Fitting a nanobody to a KTSC domain

A protein surface that mixes aromatic rings with charged groups asks two things of a binder. Its nonpolar parts need close cover, while any polar group that loses contact with water needs a new partner. The site considered here, on a KTSC domain-containing protein from Planctomycetia, posed that problem across strands, loops and a short stretch of helix.

The target sequence was: MIGDIDHEVSYEPVASSNVHSIGYRVSDHSLFVWFKNDAGAVTHRVIYYDVPSHVYLGLRTAASKGKFLDANVKKAGFKFSYF

The starting binder was a nanobody (VHH): EVQLQASGGGLVQAGGSLRLSCAASGRTFSRRFMAWFRQAPGKEREFVTAITWSGTPTSYTDSVKGRFTISRDNAKNTVYLEMNSLKPEDTAVYYCATDEPSKFGTVTDASDYDYWGQGTQVTVSS

Co-folded model of the target and the binder:
Amino acid sequence: MIGDIDHEVSYEPVASSNVHSIGYRVSDHSLFVWFKNDAGAVTHRVIYYDVPSHVYLGLRTAASKGKFLDANVKKAGFKFSYF
Amino acid sequence: EVQLQASGGGLVQAGGSLRLSCAASGRTFSRRFMAWFRQAPGKEREFVTAITWSGTPTSYTDSVKGRFTISRDNAKNTVYLEMNSLKPEDTAVYYCATDEPSKFGTVTDASDYDYWGQGTQVTVSS
Repeated sequence: MIGDIDHEVSYEPVASSNVHSIGYRVSDHSLFVWFKNDAGAVTHRVIYYDVPSHVYLGLRTAASKGKFLDANVKKAGFKFSYF
Repeated sequence: EVQLQASGGGLVQAGGSLRLSCAASGRTFSRRFMAWFRQAPGKEREFVTAITWSGTPTSYTDSVKGRFTISRDNAKNTVYLEMNSLKPEDTAVYYCATDEPSKFGTVTDASDYDYWGQGTQVTVSS
């Protein structure tokens, strides 16, 4: 039994005003995002379910992570949990 | 429209096991999250667990981790909740629920599920 929901996930830090780190688990298509406040502290961590890998790749290269998430994850209807 | 039928509840002694089923009928089952919620007498309905349309279980509420397992059979349009090591605190009406595929939302929030079954009673005696 794996104890952490984000087992086997490698996170990369990103340049963003509100996103701290992102990760992706290919085996079950889970996108992981750590959000931060203005001080740079992680405020919450989110798993998005059933996210195609091309969406993750687009997020990695997006100029604005926040705008990309709104347009391509929230509007696409991927459900999520906090962890 | 989707109709959900939960079944498999009953009376069981503490430490026992039950398997609940939730059969979906109506519009196609694809691309839908299926969830189990439960409601004990005098308490609010609480999230138990959910499963993605591709068959990946989500989180479980802390009180059932390691004891409950969700699964689905898309050929039968049915979701299962295997409940082991049952405790009197698990006594509740168990409801299954599903969503419309196009809406953003959290898997744990009952308001994000559009269709609900009638529920099945689980009673765990000490």

Every structure and every verdict on binding below was a prediction drawn from a modeled interface, and none was measured. A script chose the replacements and applied them to the incumbent, the best design up to that point. Residues are numbered sequentially along each chain, without an antibody numbering scheme.

The first variant, Ser54Tyr/Gly105Trp, ranked lower than the starting design. It put large aromatic side chains at two small positions in the binding loops CDR2 and CDR3. Neither design could be placed reliably on the target, so no contacts were available to explain the difference.

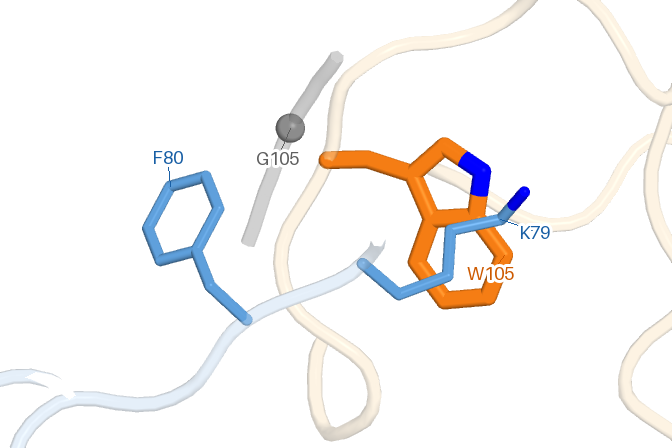
Gly105Trp near target Lys79 and Phe80, with the old side chain in gray, the new one in orange and target residues in blue. Here and below, any dashes link polar atoms that lie close in one sampled model; the discussion ignores those that don't recur across predictions.

Asp99Gln, in CDR3, also scored below the start. The replacement removed a negative charge and lengthened the side chain while keeping it polar. The binding arrangement remained uncertain, as did the reason for the loss.

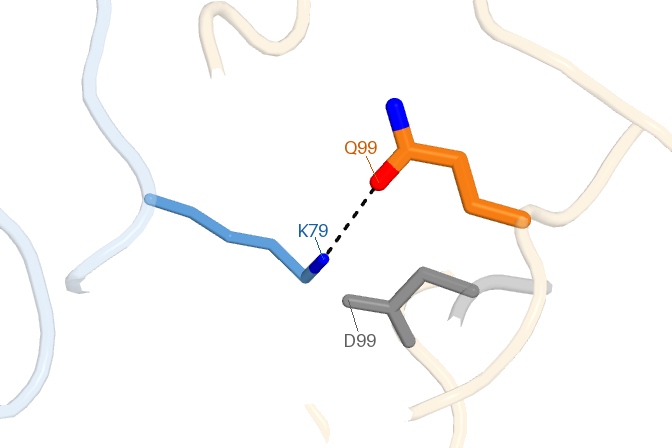
Asp99Gln in the binder, shown with target Lys79.

With Thr58Leu in CDR2, predicted affinity was lower. A small residue bearing a hydroxyl became a larger hydrocarbon, and the nanobody still had no well-defined position on the target.

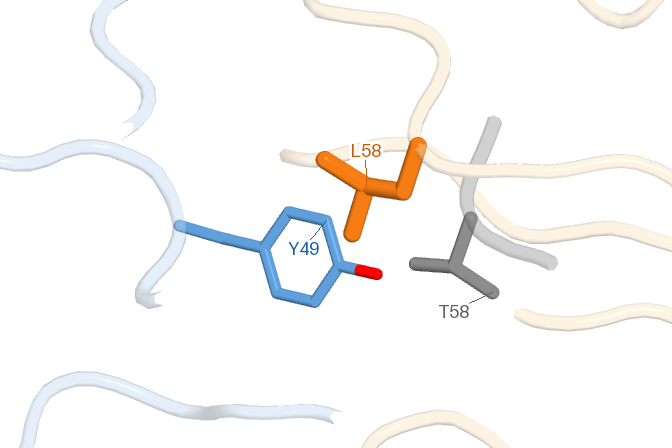
Thr58Leu in the binder, shown with target Tyr49.

Ser102Ala, in CDR3, ranked about level with the start, which remained the incumbent. This variant could be placed on the target, where the alanine just grazed loop residues Ala76 and Gly77. Such a marginal contact was consistent with the serine hydroxyl mattering little.

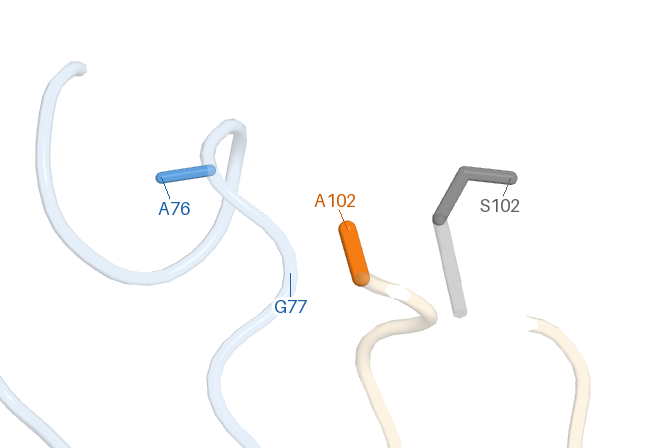
Ser102Ala beside target Ala76 and Gly77.

Thr106Leu, farther along CDR3, was expected to enhance affinity. Where the starting design had no dependable binding arrangement, this one settled with the leucine against target Phe80 and Tyr82. Those aromatic residues lie two apart on a strand, and leucine probably covered their nonpolar surface better than the shorter, more polar threonine could. The variant became the incumbent, and Leu106 was carried forward.

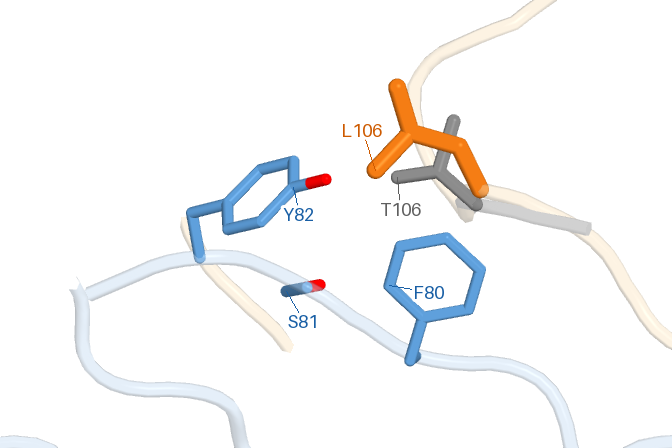
Thr106Leu with target Phe80, Ser81 and Tyr82.

Thr56Asn/Leu106Tyr scored below the new incumbent. Beforehand, Thr56 in CDR2 had rested against target Asp28, and Leu106 against the two aromatic residues. Afterward the complex was no longer well defined. A rigid tyrosine ring may have fitted less readily than leucine, although the asparagine could also have been responsible.

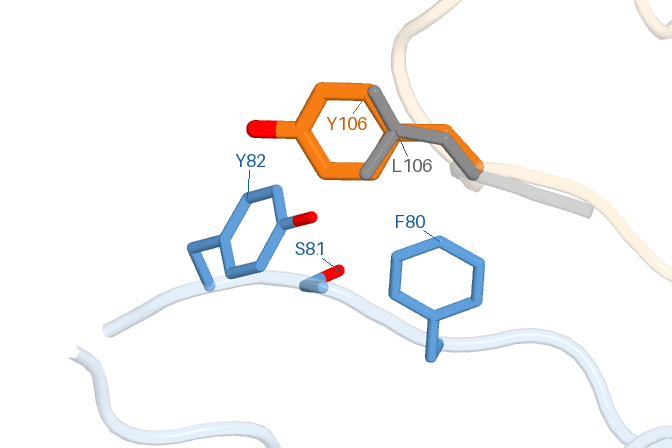
Leu106Tyr with target Phe80, Ser81 and Tyr82.

Thr58Ile ranked lower than the incumbent. The binder's threonine had lain against target Tyr49, and with isoleucine the placement became unreliable. Leucine had also lost at this position, which suggested that threonine's small size or its hydroxyl was useful. An aromatic neighbor did not automatically call for more hydrocarbon.

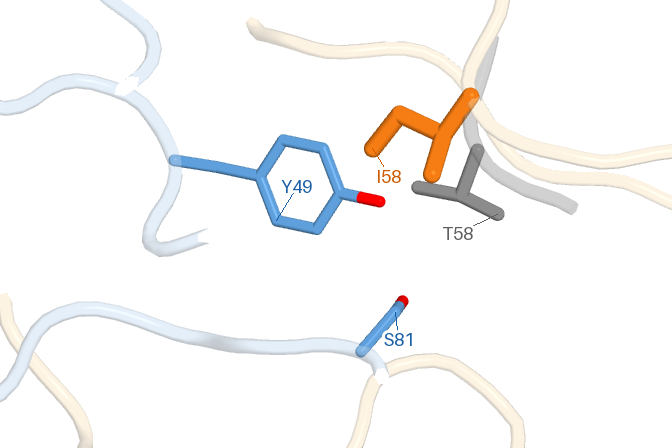
Thr58Ile with target Tyr49 and Ser81.

For Val107Met in CDR3, predicted affinity was far lower. The valine had nestled against target Tyr49, Lys79 and Phe80 while forming a backbone-to-backbone hydrogen bond with Phe80. The methionine variant yielded no trustworthy complex. Valine is compact and branches close to the backbone, favoring an extended chain, so a long, flexible methionine may have disturbed both the packing and the backbone pairing.

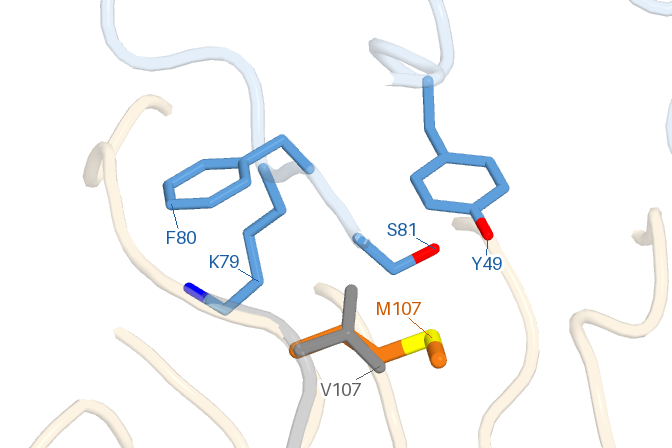
Val107Met among target Tyr49, Lys79, Phe80 and Ser81.

Gly105Asn/Tyr113Pro, both in CDR3, scored far below the incumbent and left the binding arrangement unresolved. Binder Gly105 had made its own backbone hydrogen bond to the backbone of target Phe80, whereas Tyr113 had no lasting target contact. A side chain at 105 might have obstructed that close approach, or proline might have reshaped the loop from a distance.

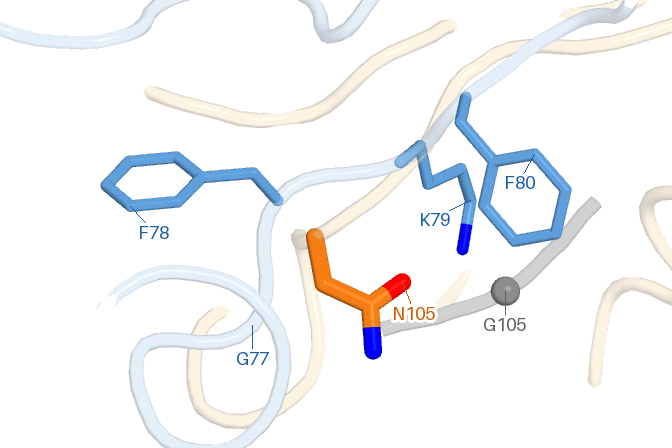
Gly105Asn laid onto the earlier design's pose, with target Gly77, Phe78, Lys79 and Phe80.

Thr52His/Ser102Phe/Gly105Val was expected to reduce affinity sharply. In the incumbent, Thr52 in CDR2 touched target Tyr49, Ser102 skimmed target Ala76 and Gly77, and Gly105 paired with the target backbone. All three grew bulkier, and no clear placement survived. Losing glycine was again a plausible cause, though not an isolated one.

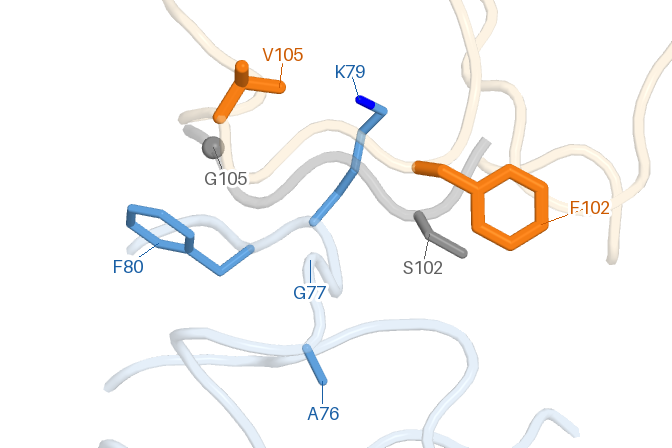
Gly105Val and Ser102Phe with target Ala76, Gly77, Lys79 and Phe80.

Thr56Tyr left predicted affinity about the same. The tyrosine kept the contact with target Asp28 and also reached Ser27, while binder Phe104 gained a backbone hydrogen bond to target Gly77. These additions brought no evident advantage, and the incumbent kept its threonine.

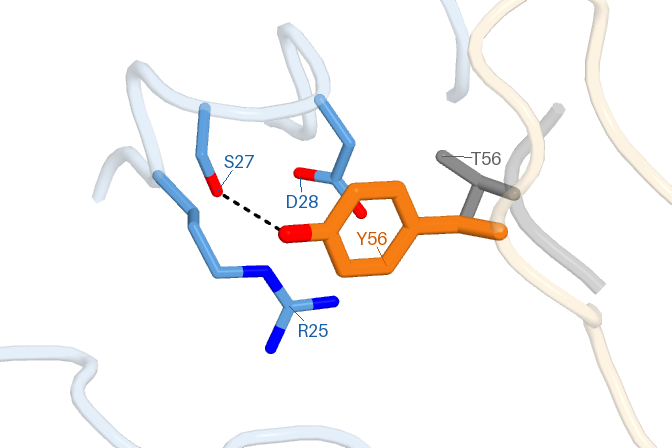
Thr56Tyr with target Arg25, Ser27 and Asp28.

Arg31Ile/Lys103Ile/Gly105Leu ranked far lower. Arg31 in CDR1 had only brushed target Phe78, but Lys103 in CDR3 had used its backbone to hydrogen bond with target Gly77 and Lys79, close to the pairing made by Gly105. With three hydrophobic replacements, the nanobody could not be positioned with confidence. Every variant that replaced Gly105 had lost, although each also carried other changes.

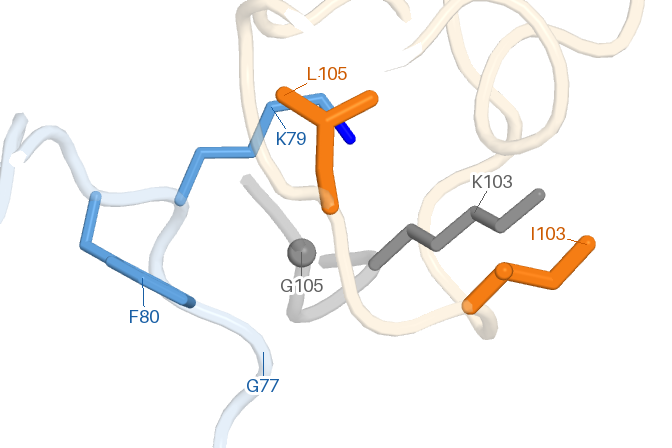
Gly105Leu and Lys103Ile laid onto the earlier design's pose, with target Gly77, Lys79 and Phe80.

Asp99Gln/Ser102Tyr scored above the incumbent. Binder Asp99 had formed a salt bridge with target Lys79, and glutamine exchanged it for a hydrogen bond while still lying against the lysine. Tyr102, like the serine before it, only skimmed target Ala76 and Gly77, and it now brushed Lys79 too. Nearby, the backbone of binder Glu100 gained a hydrogen bond to Lys79, binder Phe104 moved its packing from target Gly77 to Tyr48, and binder Val107 lost its contact with Lys79.

The gain may therefore have come from a better seating of the loop as a whole. Asp99Gln alone had lost in the starting design, so any benefit from it presumably depended on Leu106, Tyr102 or both. The two replacements were carried forward together.

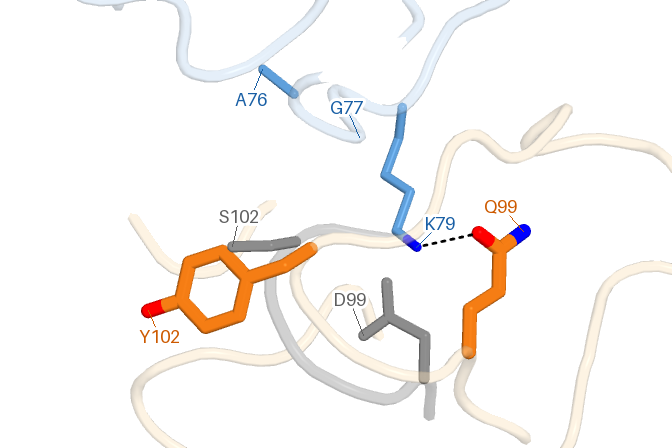
Asp99Gln/Ser102Tyr with target Ala76, Gly77 and Lys79.

Ser111Lys, in CDR3, scored about even with this incumbent and was not kept. Neither serine nor lysine made a steady contact with the target, which fitted the neutral result. The backbone hydrogen bond between binder Lys103 and target Gly77 disappeared at no apparent cost.

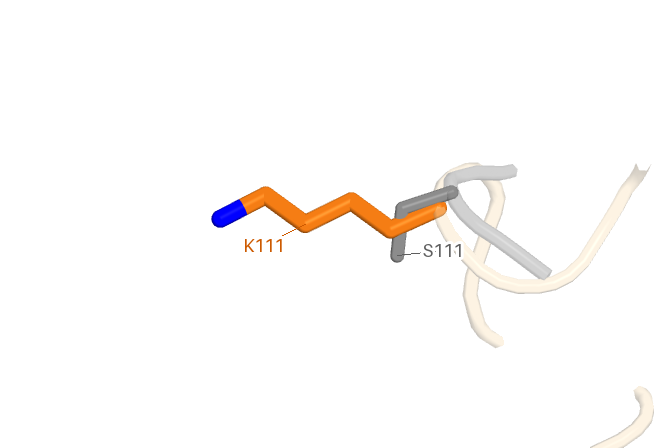
Ser111Lys, with no target residue close enough to be drawn.

Predicted affinity was far lower with Thr52Lys. The binder's threonine had been sitting against target Tyr49 and Asp50, and the lysine variant had no reliable placement. A positive charge near an aspartate might have seemed attractive, but burying a charge is costly unless it meets partners in suitable geometry. Lysine may have been unable to do so in this loop.

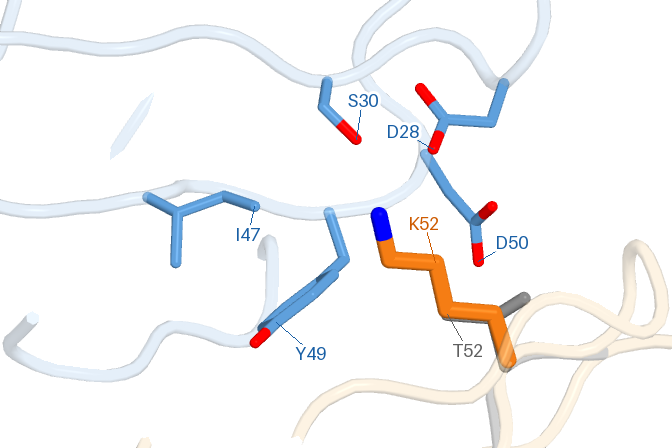
Thr52Lys laid onto the earlier design's pose, with target Asp28, Ser30, Ile47, Tyr49 and Asp50.

Thr52Arg/Trp53Pro/Ser111Lys ranked far higher than the incumbent. Where threonine had simply touched target Tyr49 and Asp50, arginine formed salt bridges with both Asp28 and Asp50. It also hydrogen bonded to target Ser30 and the Asp28 backbone, and lay against Asp28 and Tyr49. There were apparent costs: the arginine came near the like charge of target Arg25, and Pro53 only grazed Asp50, giving up the tryptophan's packing and hydrogen bond there. Binder Ser54 also lost its hydrogen bond to Asp50, and Thr56 its contact with Asp28.

Arginine's flat guanidinium group can donate hydrogen bonds across a wider span than lysine's amine, which could explain the contrast between them. Proline may also have made room or shaped CDR2, so arginine could not take sole credit. Lys111 still had no steady contact and, having been neutral alone, probably added little. All three replacements passed into the new incumbent.

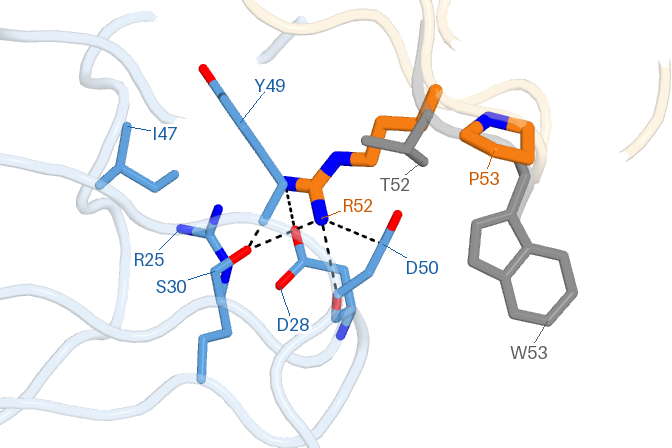
Thr52Arg and Trp53Pro with target Arg25, Asp28, Ser30, Ile47, Tyr49 and Asp50.

Gln99Asp/Leu106Tyr/Thr108Leu, all in CDR3, was expected to reduce affinity greatly. The restored aspartate scarcely reached target Lys79, losing glutamine's hydrogen bond and packing without recovering the earlier salt bridge. Tyr106 met target Phe80, Ser81 and Tyr82 just as leucine had, and binder position 108 stayed in glancing contact with Ser81. The weakened link to Lys79 was the clearest change, but Leu106Tyr had now appeared in two losing variants, and touching the same residues need not mean fitting them equally well.

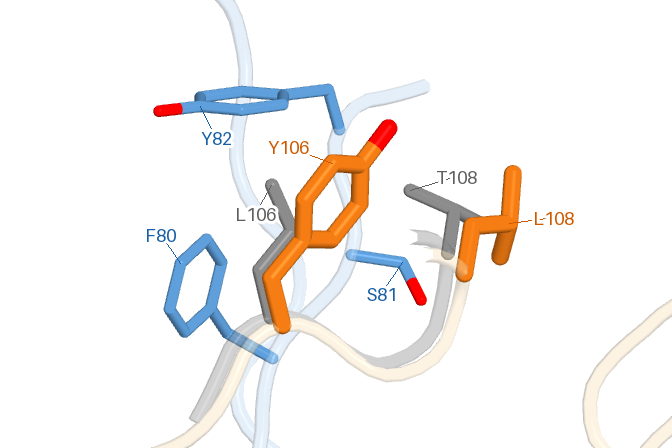
Leu106Tyr and Thr108Leu with target Phe80, Ser81 and Tyr82.

The best design overall carried Thr52Arg/Trp53Pro/Asp99Gln/Ser102Tyr/Thr106Leu/Ser111Lys. It ranked far higher than the start, and its interface was predicted with confidence.

Its sequence was: EVQLQASGGGLVQAGGSLRLSCAASGRTFSRRFMAWFRQAPGKEREFVTAIRPSGTPTSYTDSVKGRFTISRDNAKNTVYLEMNSLKPEDTAVYYCATQEPYKFGLVTDAKDYDYWGQGTQVTVSS

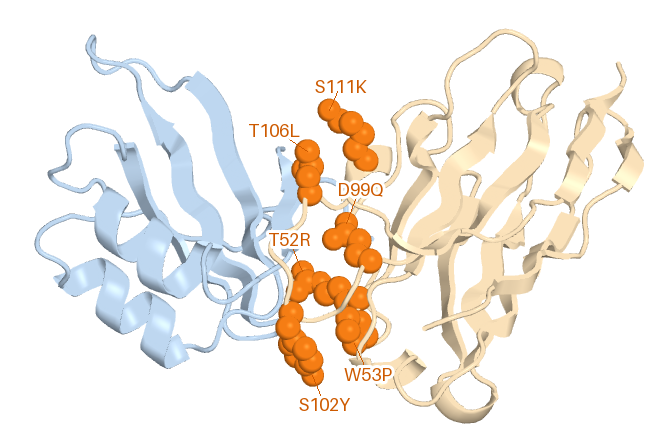
The whole final complex, with the target in pale blue, the binder in pale orange and side chains that differ from the start as orange spheres.

The predictions favored a binder whose CDR3 ran closely along the target strand around Phe80. Binder Gly105 and Val107 supplied the backbone pairing, while Phe104 covered target Tyr48, Lys74 and Phe80. A leucine at binder position 106, against target Phe80 and Tyr82, was the only replacement to improve the design by itself. Target Lys79 was met by the neutral amide of Gln99, the backbones of Glu100 and Lys103, and the ring of Phe33 in CDR1. In CDR2, the predictions favored a small threonine at 58 against target Tyr49, and an arginine at 52, accompanied by Pro53, spanning target Asp28 and Asp50.

They disfavored leucine or isoleucine at binder position 58, methionine at 107 and a lone change to lysine at 52. On the less direct evidence of combined replacements, they also argued against giving up Gly105 or placing tyrosine at 106. Overall, the modeled site rewarded close backbone pairing, well-fitted nonpolar side chains and a charged group able to reach several partners at once.